# Reshaping a nanobody against a NADAR family protein

The surface this nanobody covers, on a NADAR family protein from Alteromonas, is built mostly from helices and loops. One helix displays serine, leucine, alanine and methionine, while nearby loops mix aromatic, aliphatic and polar side chains.

Target sequence: MGEGIEEIRFYRANEKPYGAFSNLSRWPVIFEGIEYPTAEHAYQAGKARKPAVRDWILSAPSPSLVAMAAHGLYYWDIVPGWSKNKFTRMKHILIAKYTQHPELRALLDSTGDARLVESATVDNEVNRTWGEVNGKGKNMLGVLLMEVREELRQDAQSEKKRA

Starting nanobody: QVQLVESGGGLVQPGGSLRLSCAASGFTFSNYDMYWVRQAPGKGPEWLSHMRSDGTPIKYTDSVKGRFTISRDNAKNTLYLQMNSLKPDDTAVYYCVADNPQIPYDNYWGQGTQVTVSS

Every structure and every effect on binding here is computed rather than measured. Mutations are always in the binder, and each variant is made from the running best and compared with it. Numbering is sequential along each chain and follows no antibody scheme.

## 1. Asp99Asn + Tyr105Trp

Does this pair strengthen, weaken or preserve binding?

Prediction: Weakens, by this estimate.

Both positions lie in CDR3, the third binding loop. Asp99 hydrogen-bonds to target Ser62 and Ser64 and touches Leu65, while binder Tyr105 rests against target Ala67, His71 and Val126. The variant has no reliable pose, and either the lost charge or the larger ring could be responsible.

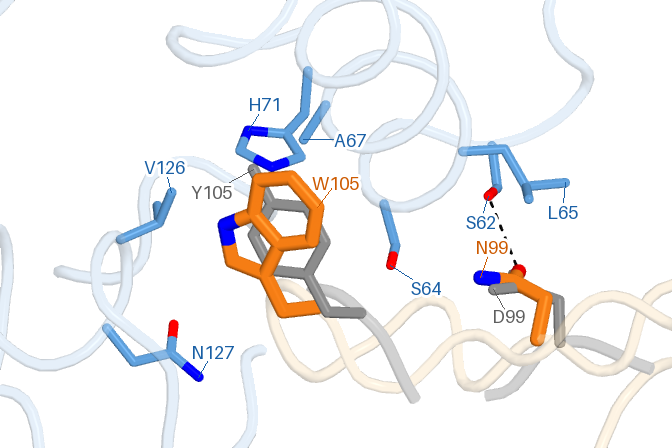
Asp99Asn + Tyr105Trp, with old side chains in gray, new ones in orange and target residues, including Ser62, Ser64 and His71, in blue. Throughout, dashed lines are the polar contacts of just the one model drawn; the discussion ignores those that don't recur across predictions.

## 2. Tyr35Glu + Tyr105Ala

Suppose these mutations were introduced. What would happen to binding?

Prediction: It would probably weaken.

Tyr35, in CDR1, lies against target Pro61 and Leu65. Glutamate brings a negative charge to that nonpolar patch, and alanine removes the ring at binder position 105. Either could cost packing, but the new complex is too uncertain to tell.

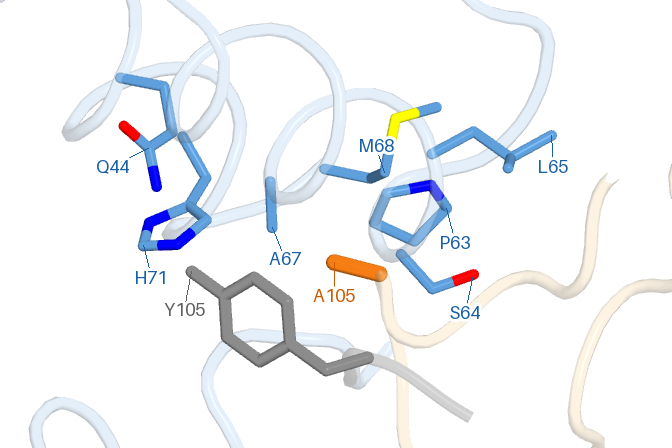
Tyr105Ala, laid onto the earlier pose, near target Ala67, Met68 and His71.

## 3. Val97Leu

What does Val97Leu do to the strength of the complex?

Prediction: Nothing notable.

At the base of CDR3, Val97 only grazes target Leu65. The longer leucine settles against target Leu65 and Met68, yet the added contact brings no evident benefit. Valine stays.

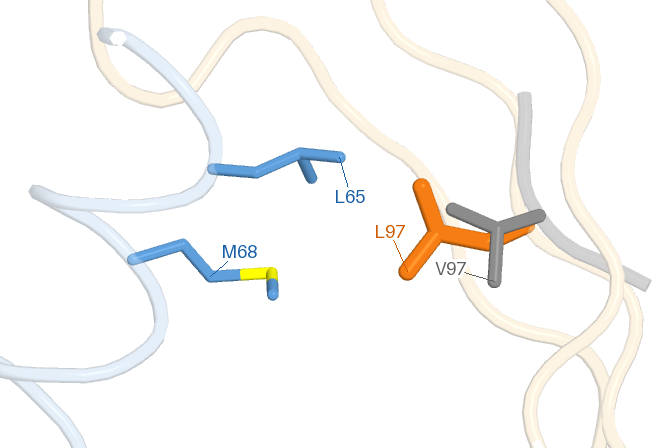
Val97Leu beside target Leu65 and Met68.

## 4. Tyr105Pro

Does Tyr105Pro tend to improve or spoil binding?

Prediction: It tends to spoil it.

No dependable pose emerges. Proline probably cannot cover target Ala67, His71 and Val126 as tyrosine does, and it also constrains the loop's backbone. Made alone, this mutation shows that the residue at 105 matters in the model.

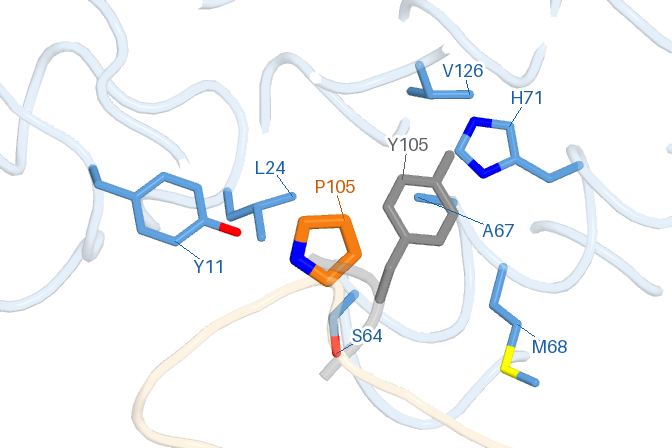
Tyr105Pro near target Ala67, His71 and Val126.

## 5. Tyr35Lys + Arg52Trp

Does this variant hold onto the target as well as before?

Prediction: No, it holds on less well.

Arg52, in CDR2, hydrogen-bonds to the backbone of target Pro61 but sits near the like charge of target Arg26. Tryptophan would ease that repulsion while risking the bond, and lysine at 35 gives up an aromatic face. Without a trustworthy pose, the cause stays open.

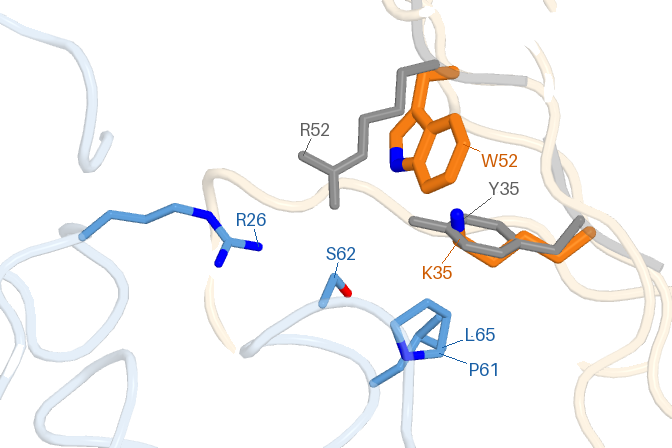
Tyr35Lys + Arg52Trp with target Arg26, Pro61 and Leu65.

## 6. Gln102Asn + Ile103Gln

Which binds more tightly, this variant or the running best?

Prediction: Neither; they look equivalent.

In CDR3, Asn102 keeps glutamine's packing against target Arg12 and Asn14 and its backbone pairing with Ala13, but loses the hydrogen bond to the Asn14 backbone. Binder Ile103 leans on target Tyr11 and Arg12, whereas Gln103 merely brushes them and their neighbors. The pair is tolerated but not kept.

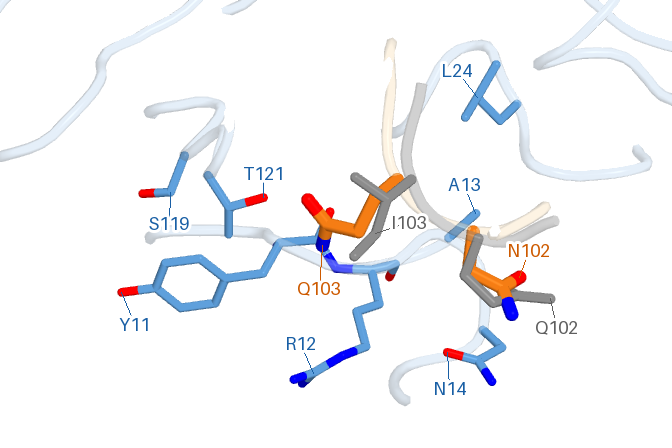
Gln102Asn + Ile103Gln along target Tyr11, Arg12, Ala13 and Asn14.

## 7. Asp99Met + Ile103Met

What is the best estimate of how these methionines affect binding?

Prediction: They weaken it.

Methionine cannot reproduce the hydrogen bonds from Asp99 to target Ser62 and Ser64. That is a plausible cause, though the binder cannot be placed with confidence and Ile103Met may contribute.

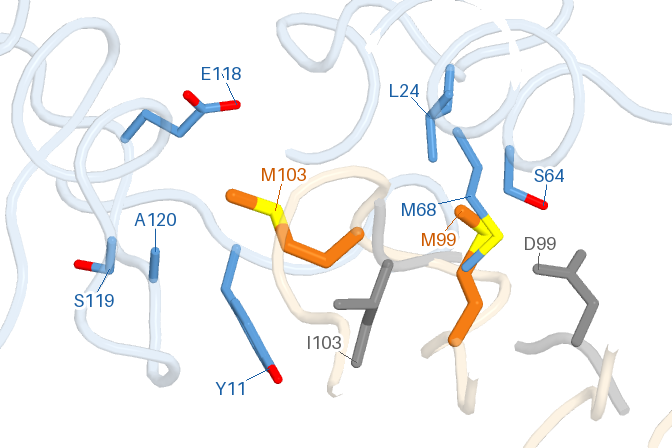
Asp99Met + Ile103Met near target Tyr11, Ser64 and Met68.

## 8. Tyr35Arg + Asp99Glu

Suppose the binder carried this pair. How would binding change?

Prediction: It would likely improve, by a large margin.

Arg35 lies against target Pro61 and Leu65, as tyrosine did. Binder Glu99 keeps the hydrogen bonds to target Ser62 and Ser64.

The differences appear elsewhere. Binder Tyr105 gains a hydrogen bond to target Gln44, and binder Asn107 gains one to the backbone of target Ser64. In the binder's framework, Pro45 loses its backbone bond to target Trp56, and Trp47 leaves target Met68. The longer acid may let CDR3 settle differently, but neither mutation can be credited alone. This variant becomes the running best.

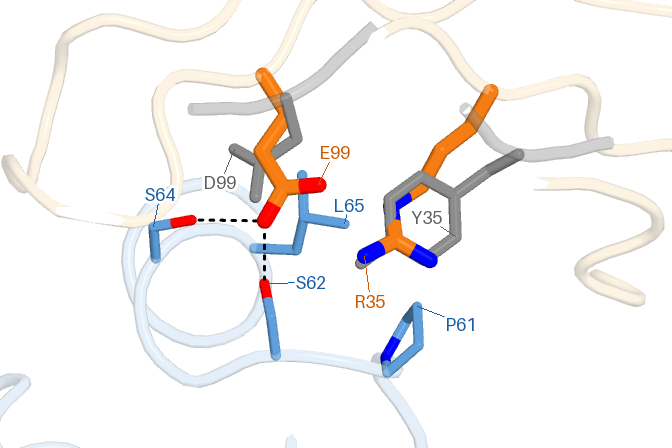
Tyr35Arg + Asp99Glu with target Pro61, Ser62, Ser64 and Leu65.

## 9. Asp106Tyr + Tyr108Gln

What do these mutations do to the strength of the complex?

Prediction: They weaken it greatly.

In CDR3, Asp106 sits against target Val122, and Tyr108 skims target Met68 and Val122. The variant finds no convincing pose. Such modest contacts hardly explain so large a loss, so these residues may help shape the loop.

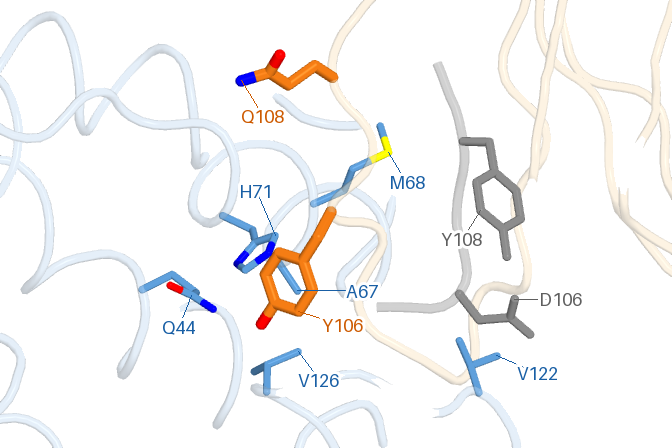
Asp106Tyr + Tyr108Gln, laid onto the earlier pose, near target Met68 and Val122.

## 10. Pro57Val + Ile103Tyr

Does this combination tend to improve or spoil binding?

Prediction: It tends to improve it.

Position 57, in CDR2, makes no consistent target contact before or after. Tyr103 keeps isoleucine's contact with target Tyr11, trades Arg12 for Glu118, Ala120 and Asn127, and bonds through its backbone to Ser64. That target serine also gains a hydrogen bond from binder Asn107 and loses the one from Glu99. The ring's broader packing is the likelier explanation, though it is not tested alone. Both mutations carry forward.

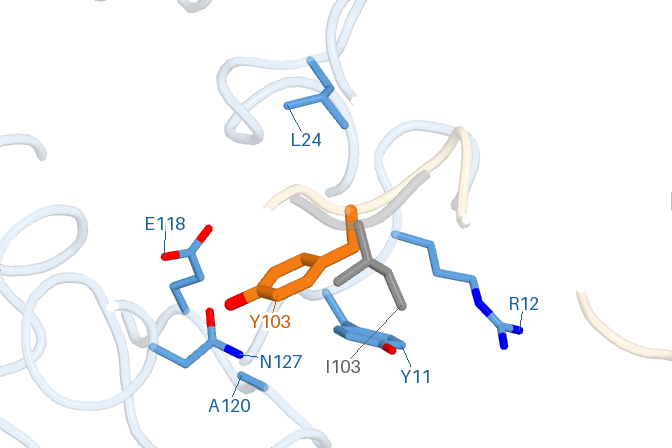
Ile103Tyr among target Tyr11, Glu118, Ala120 and Asn127.

## 11. Gln102Thr

Does the Gln102Thr variant hold on as well as before?

Prediction: No, its hold is weaker.

Threonine retains the packing against target Arg12 and Asn14 and the pairing with Ala13, but drops the hydrogen bond to the Asn14 backbone. Variant 6 loses that bond without penalty, so threonine's branching next to the backbone may also matter.

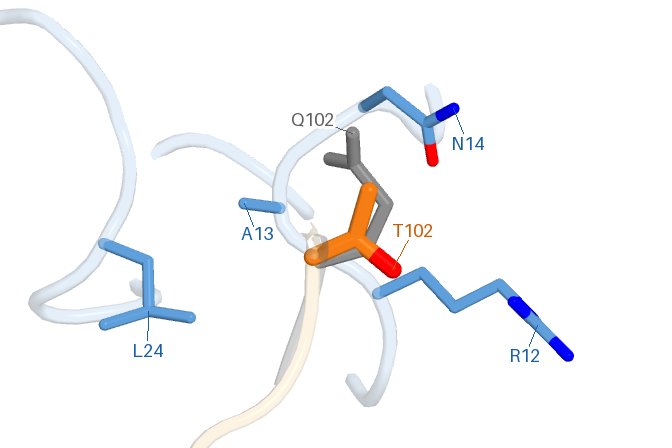
Gln102Thr beside target Arg12, Ala13 and Asn14.

## 12. Tyr105Gln + Asp106Met

Compare this variant with the running best: which binds more tightly?

Prediction: The running best, by far.

Tyr105 now combines its ring packing with a hydrogen bond to target Gln44 and a backbone bond to target Asn124. Glutamine offers polarity without the ring, while methionine replaces the acid beside target Val122. No reliable pose remains, and the two effects cannot be separated.

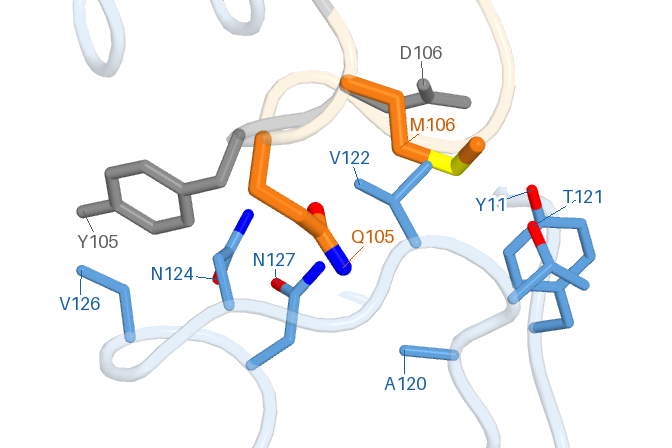
Tyr105Gln + Asp106Met, laid onto the earlier pose, near target Val122, Asn124 and Val126.

## 13. Tyr103Phe

Does Tyr103Phe strengthen, weaken or preserve binding?

Prediction: Strengthens, by this estimate.

Phenylalanine keeps the packing against target Tyr11, Glu118, Ala120 and Asn127, although its backbone no longer bonds to Ser64. The contacts do not explain the gain. Perhaps tyrosine's hydroxyl pays for leaving water without finding a good partner. Phe103 joins the running best.

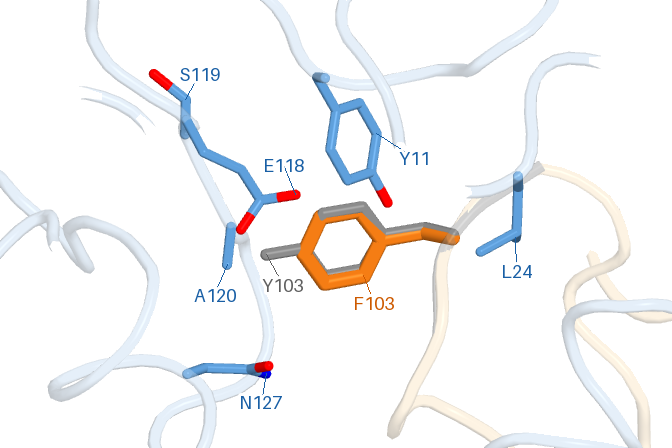
Tyr103Phe among target Tyr11, Glu118, Ala120 and Asn127.

## 14. Gln102Thr + Tyr108Phe

Suppose these two were introduced together. What would happen to binding?

Prediction: It would probably weaken sharply.

Thr102 gains a hydrogen bond to target Arg12 and packing against Ala13, but loses the bond to the Asn14 backbone. Binder Phe108 still grazes target Met68 and no longer reaches Val122. The drop exceeds that of variant 11, hinting at a role for the Tyr108 hydroxyl, though the running best has changed since then.

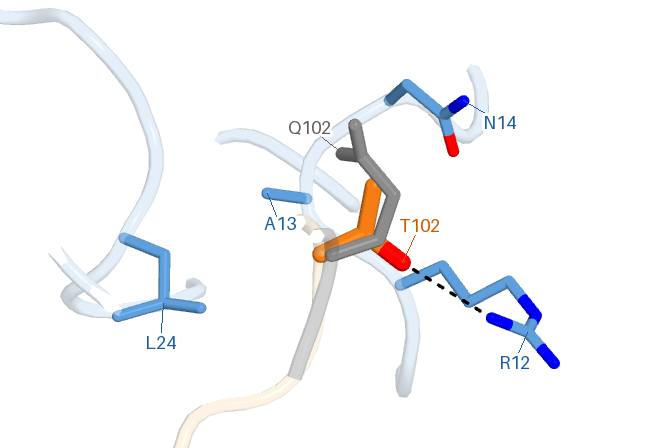
Gln102Thr with target Arg12, Ala13, Asn14 and Leu24.

## 15. Phe103Ala + Pro104Gly

What does this pair do to the strength of the complex?

Prediction: Weakens it.

Ala103 touches target Tyr11 and regains the backbone bond to Ser64, but gives up Glu118, Ala120 and Asn127. Binder Pro104 rests on target Leu24, which glycine only brushes. Binder Asn100 also switches its hydrogen bond from target Tyr11 to Arg12. Lost packing at either mutated position could account for the result.

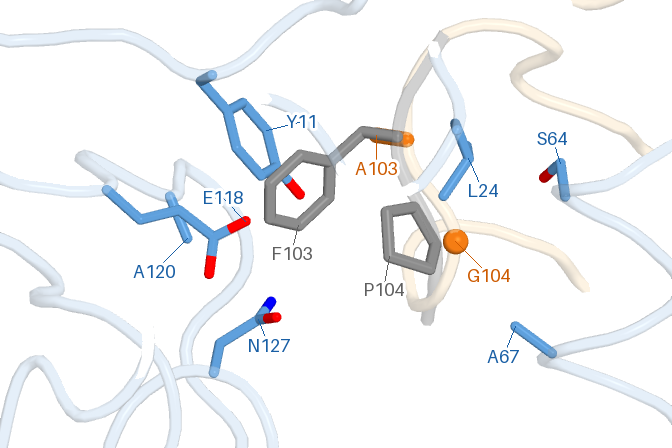
Phe103Ala + Pro104Gly near target Tyr11, Leu24 and Ala120.

## 16. Gln102Thr

With Phe103 in place, does Gln102Thr alone tend to improve or spoil binding?

Prediction: It tends to spoil it.

The bond to the backbone of target Asn14 disappears again, as does the one from binder Asn100 to target Tyr11. The decline is smaller than in variant 14, suggesting that Tyr108Phe adds a cost there despite its faint contacts.

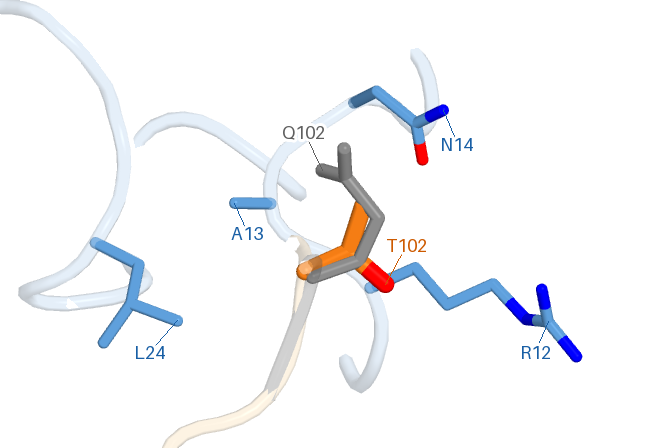
Gln102Thr next to target Arg12, Ala13 and Asn14.

## 17. Asn107Arg

Does the Asn107Arg variant hold onto the target as well as before?

Prediction: No, it holds on far less well.

Asn107, in CDR3, hydrogen-bonds to the backbone of target Ser64 and lies against Met68. With arginine, the binder adopts a different pose, in which Arg107 meets target Trp56 and forms a salt bridge with Asp77. The long side chain probably does not fit the original site, and the new salt bridge does not compensate.

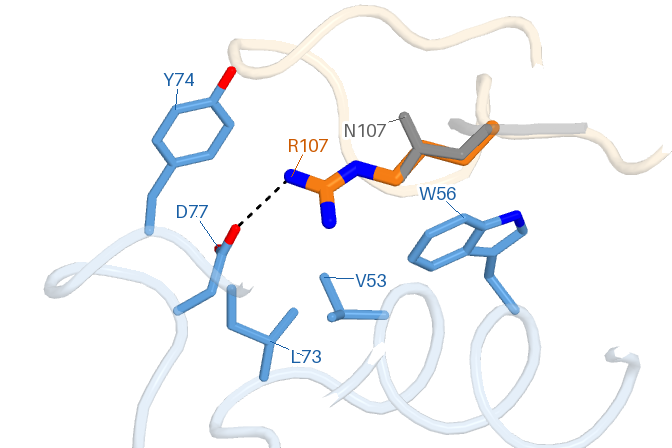
Asn107Arg, with the old binder laid onto the new pose, near target Trp56 and Asp77.

## 18. Pro104Gly

Which binds more tightly, the Pro104Gly variant or the running best?

Prediction: The running best does.

Proline's packing against target Leu24 gives way to glancing contact with Leu24 and Ser64. Glycine probably also loosens the loop. This mutation is costly by itself, so the loss in variant 15 cannot simply be assigned to Phe103Ala.

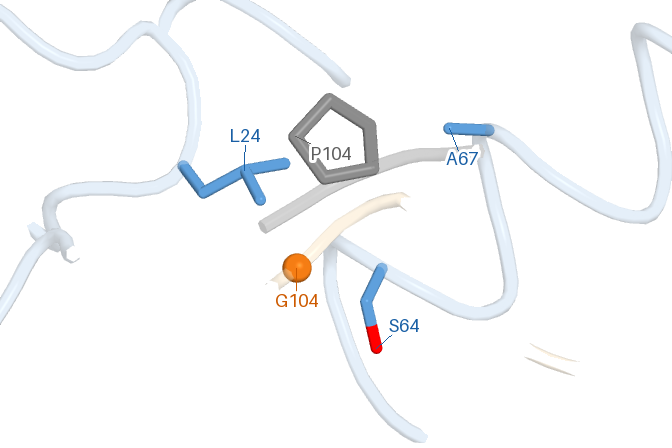
Pro104Gly beside target Leu24, Ser64 and Ala67.

## What this target wants from a binder

The overall best is variant 13, which differs from the start by Tyr35Arg + Pro57Val + Asp99Glu + Ile103Phe. It is predicted to bind far better than the starting nanobody, with a confidently modelled interface.

Final sequence: QVQLVESGGGLVQPGGSLRLSCAASGFTFSNYDMRWVRQAPGKGPEWLSHMRSDGTVIKYTDSVKGRFTISRDNAKNTLYLQMNSLKPDDTAVYYCVAENPQFPYDNYWGQGTQVTVSS

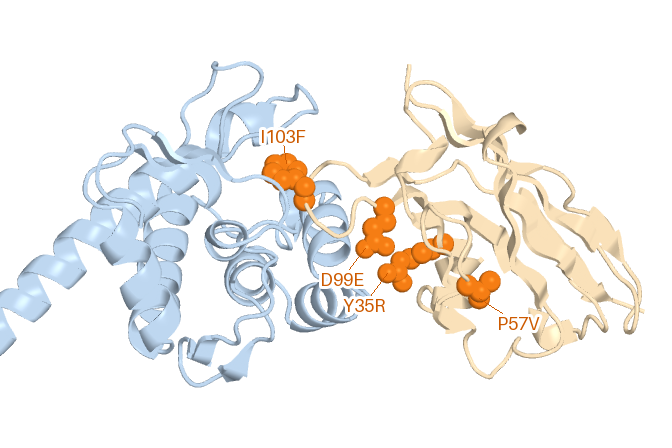
The final complex, with the target in pale blue, the binder in pale orange and side chains that differ from the start as orange spheres.

The predictions favor an interface carried mainly by CDR3. They prefer an aromatic ring at 103, phenylalanine over tyrosine, against target Tyr11, Glu118, Ala120 and Asn127. Next to it, they favor proline at 104 on target Leu24, and tyrosine at 105, which covers target Ala67, His71 and Val126 while bonding to Gln44.

Around those rings, the favored residues are polar: glutamine at 102 for the backbone of target Asn14, and a compact asparagine at 107 for the backbone of target Ser64. Binder Arg35 and Glu99 are favored as a pair over target Pro61, Ser62 and Leu65. Framework Pro45, Trp47 and Trp109 add nonpolar packing, though no variant tests them.

The predictions argue against threonine at 102, glycine at 104, arginine at 107 and replacing Tyr105. They also support leaving Asp106 and Tyr108 alone, although that evidence comes from paired mutations.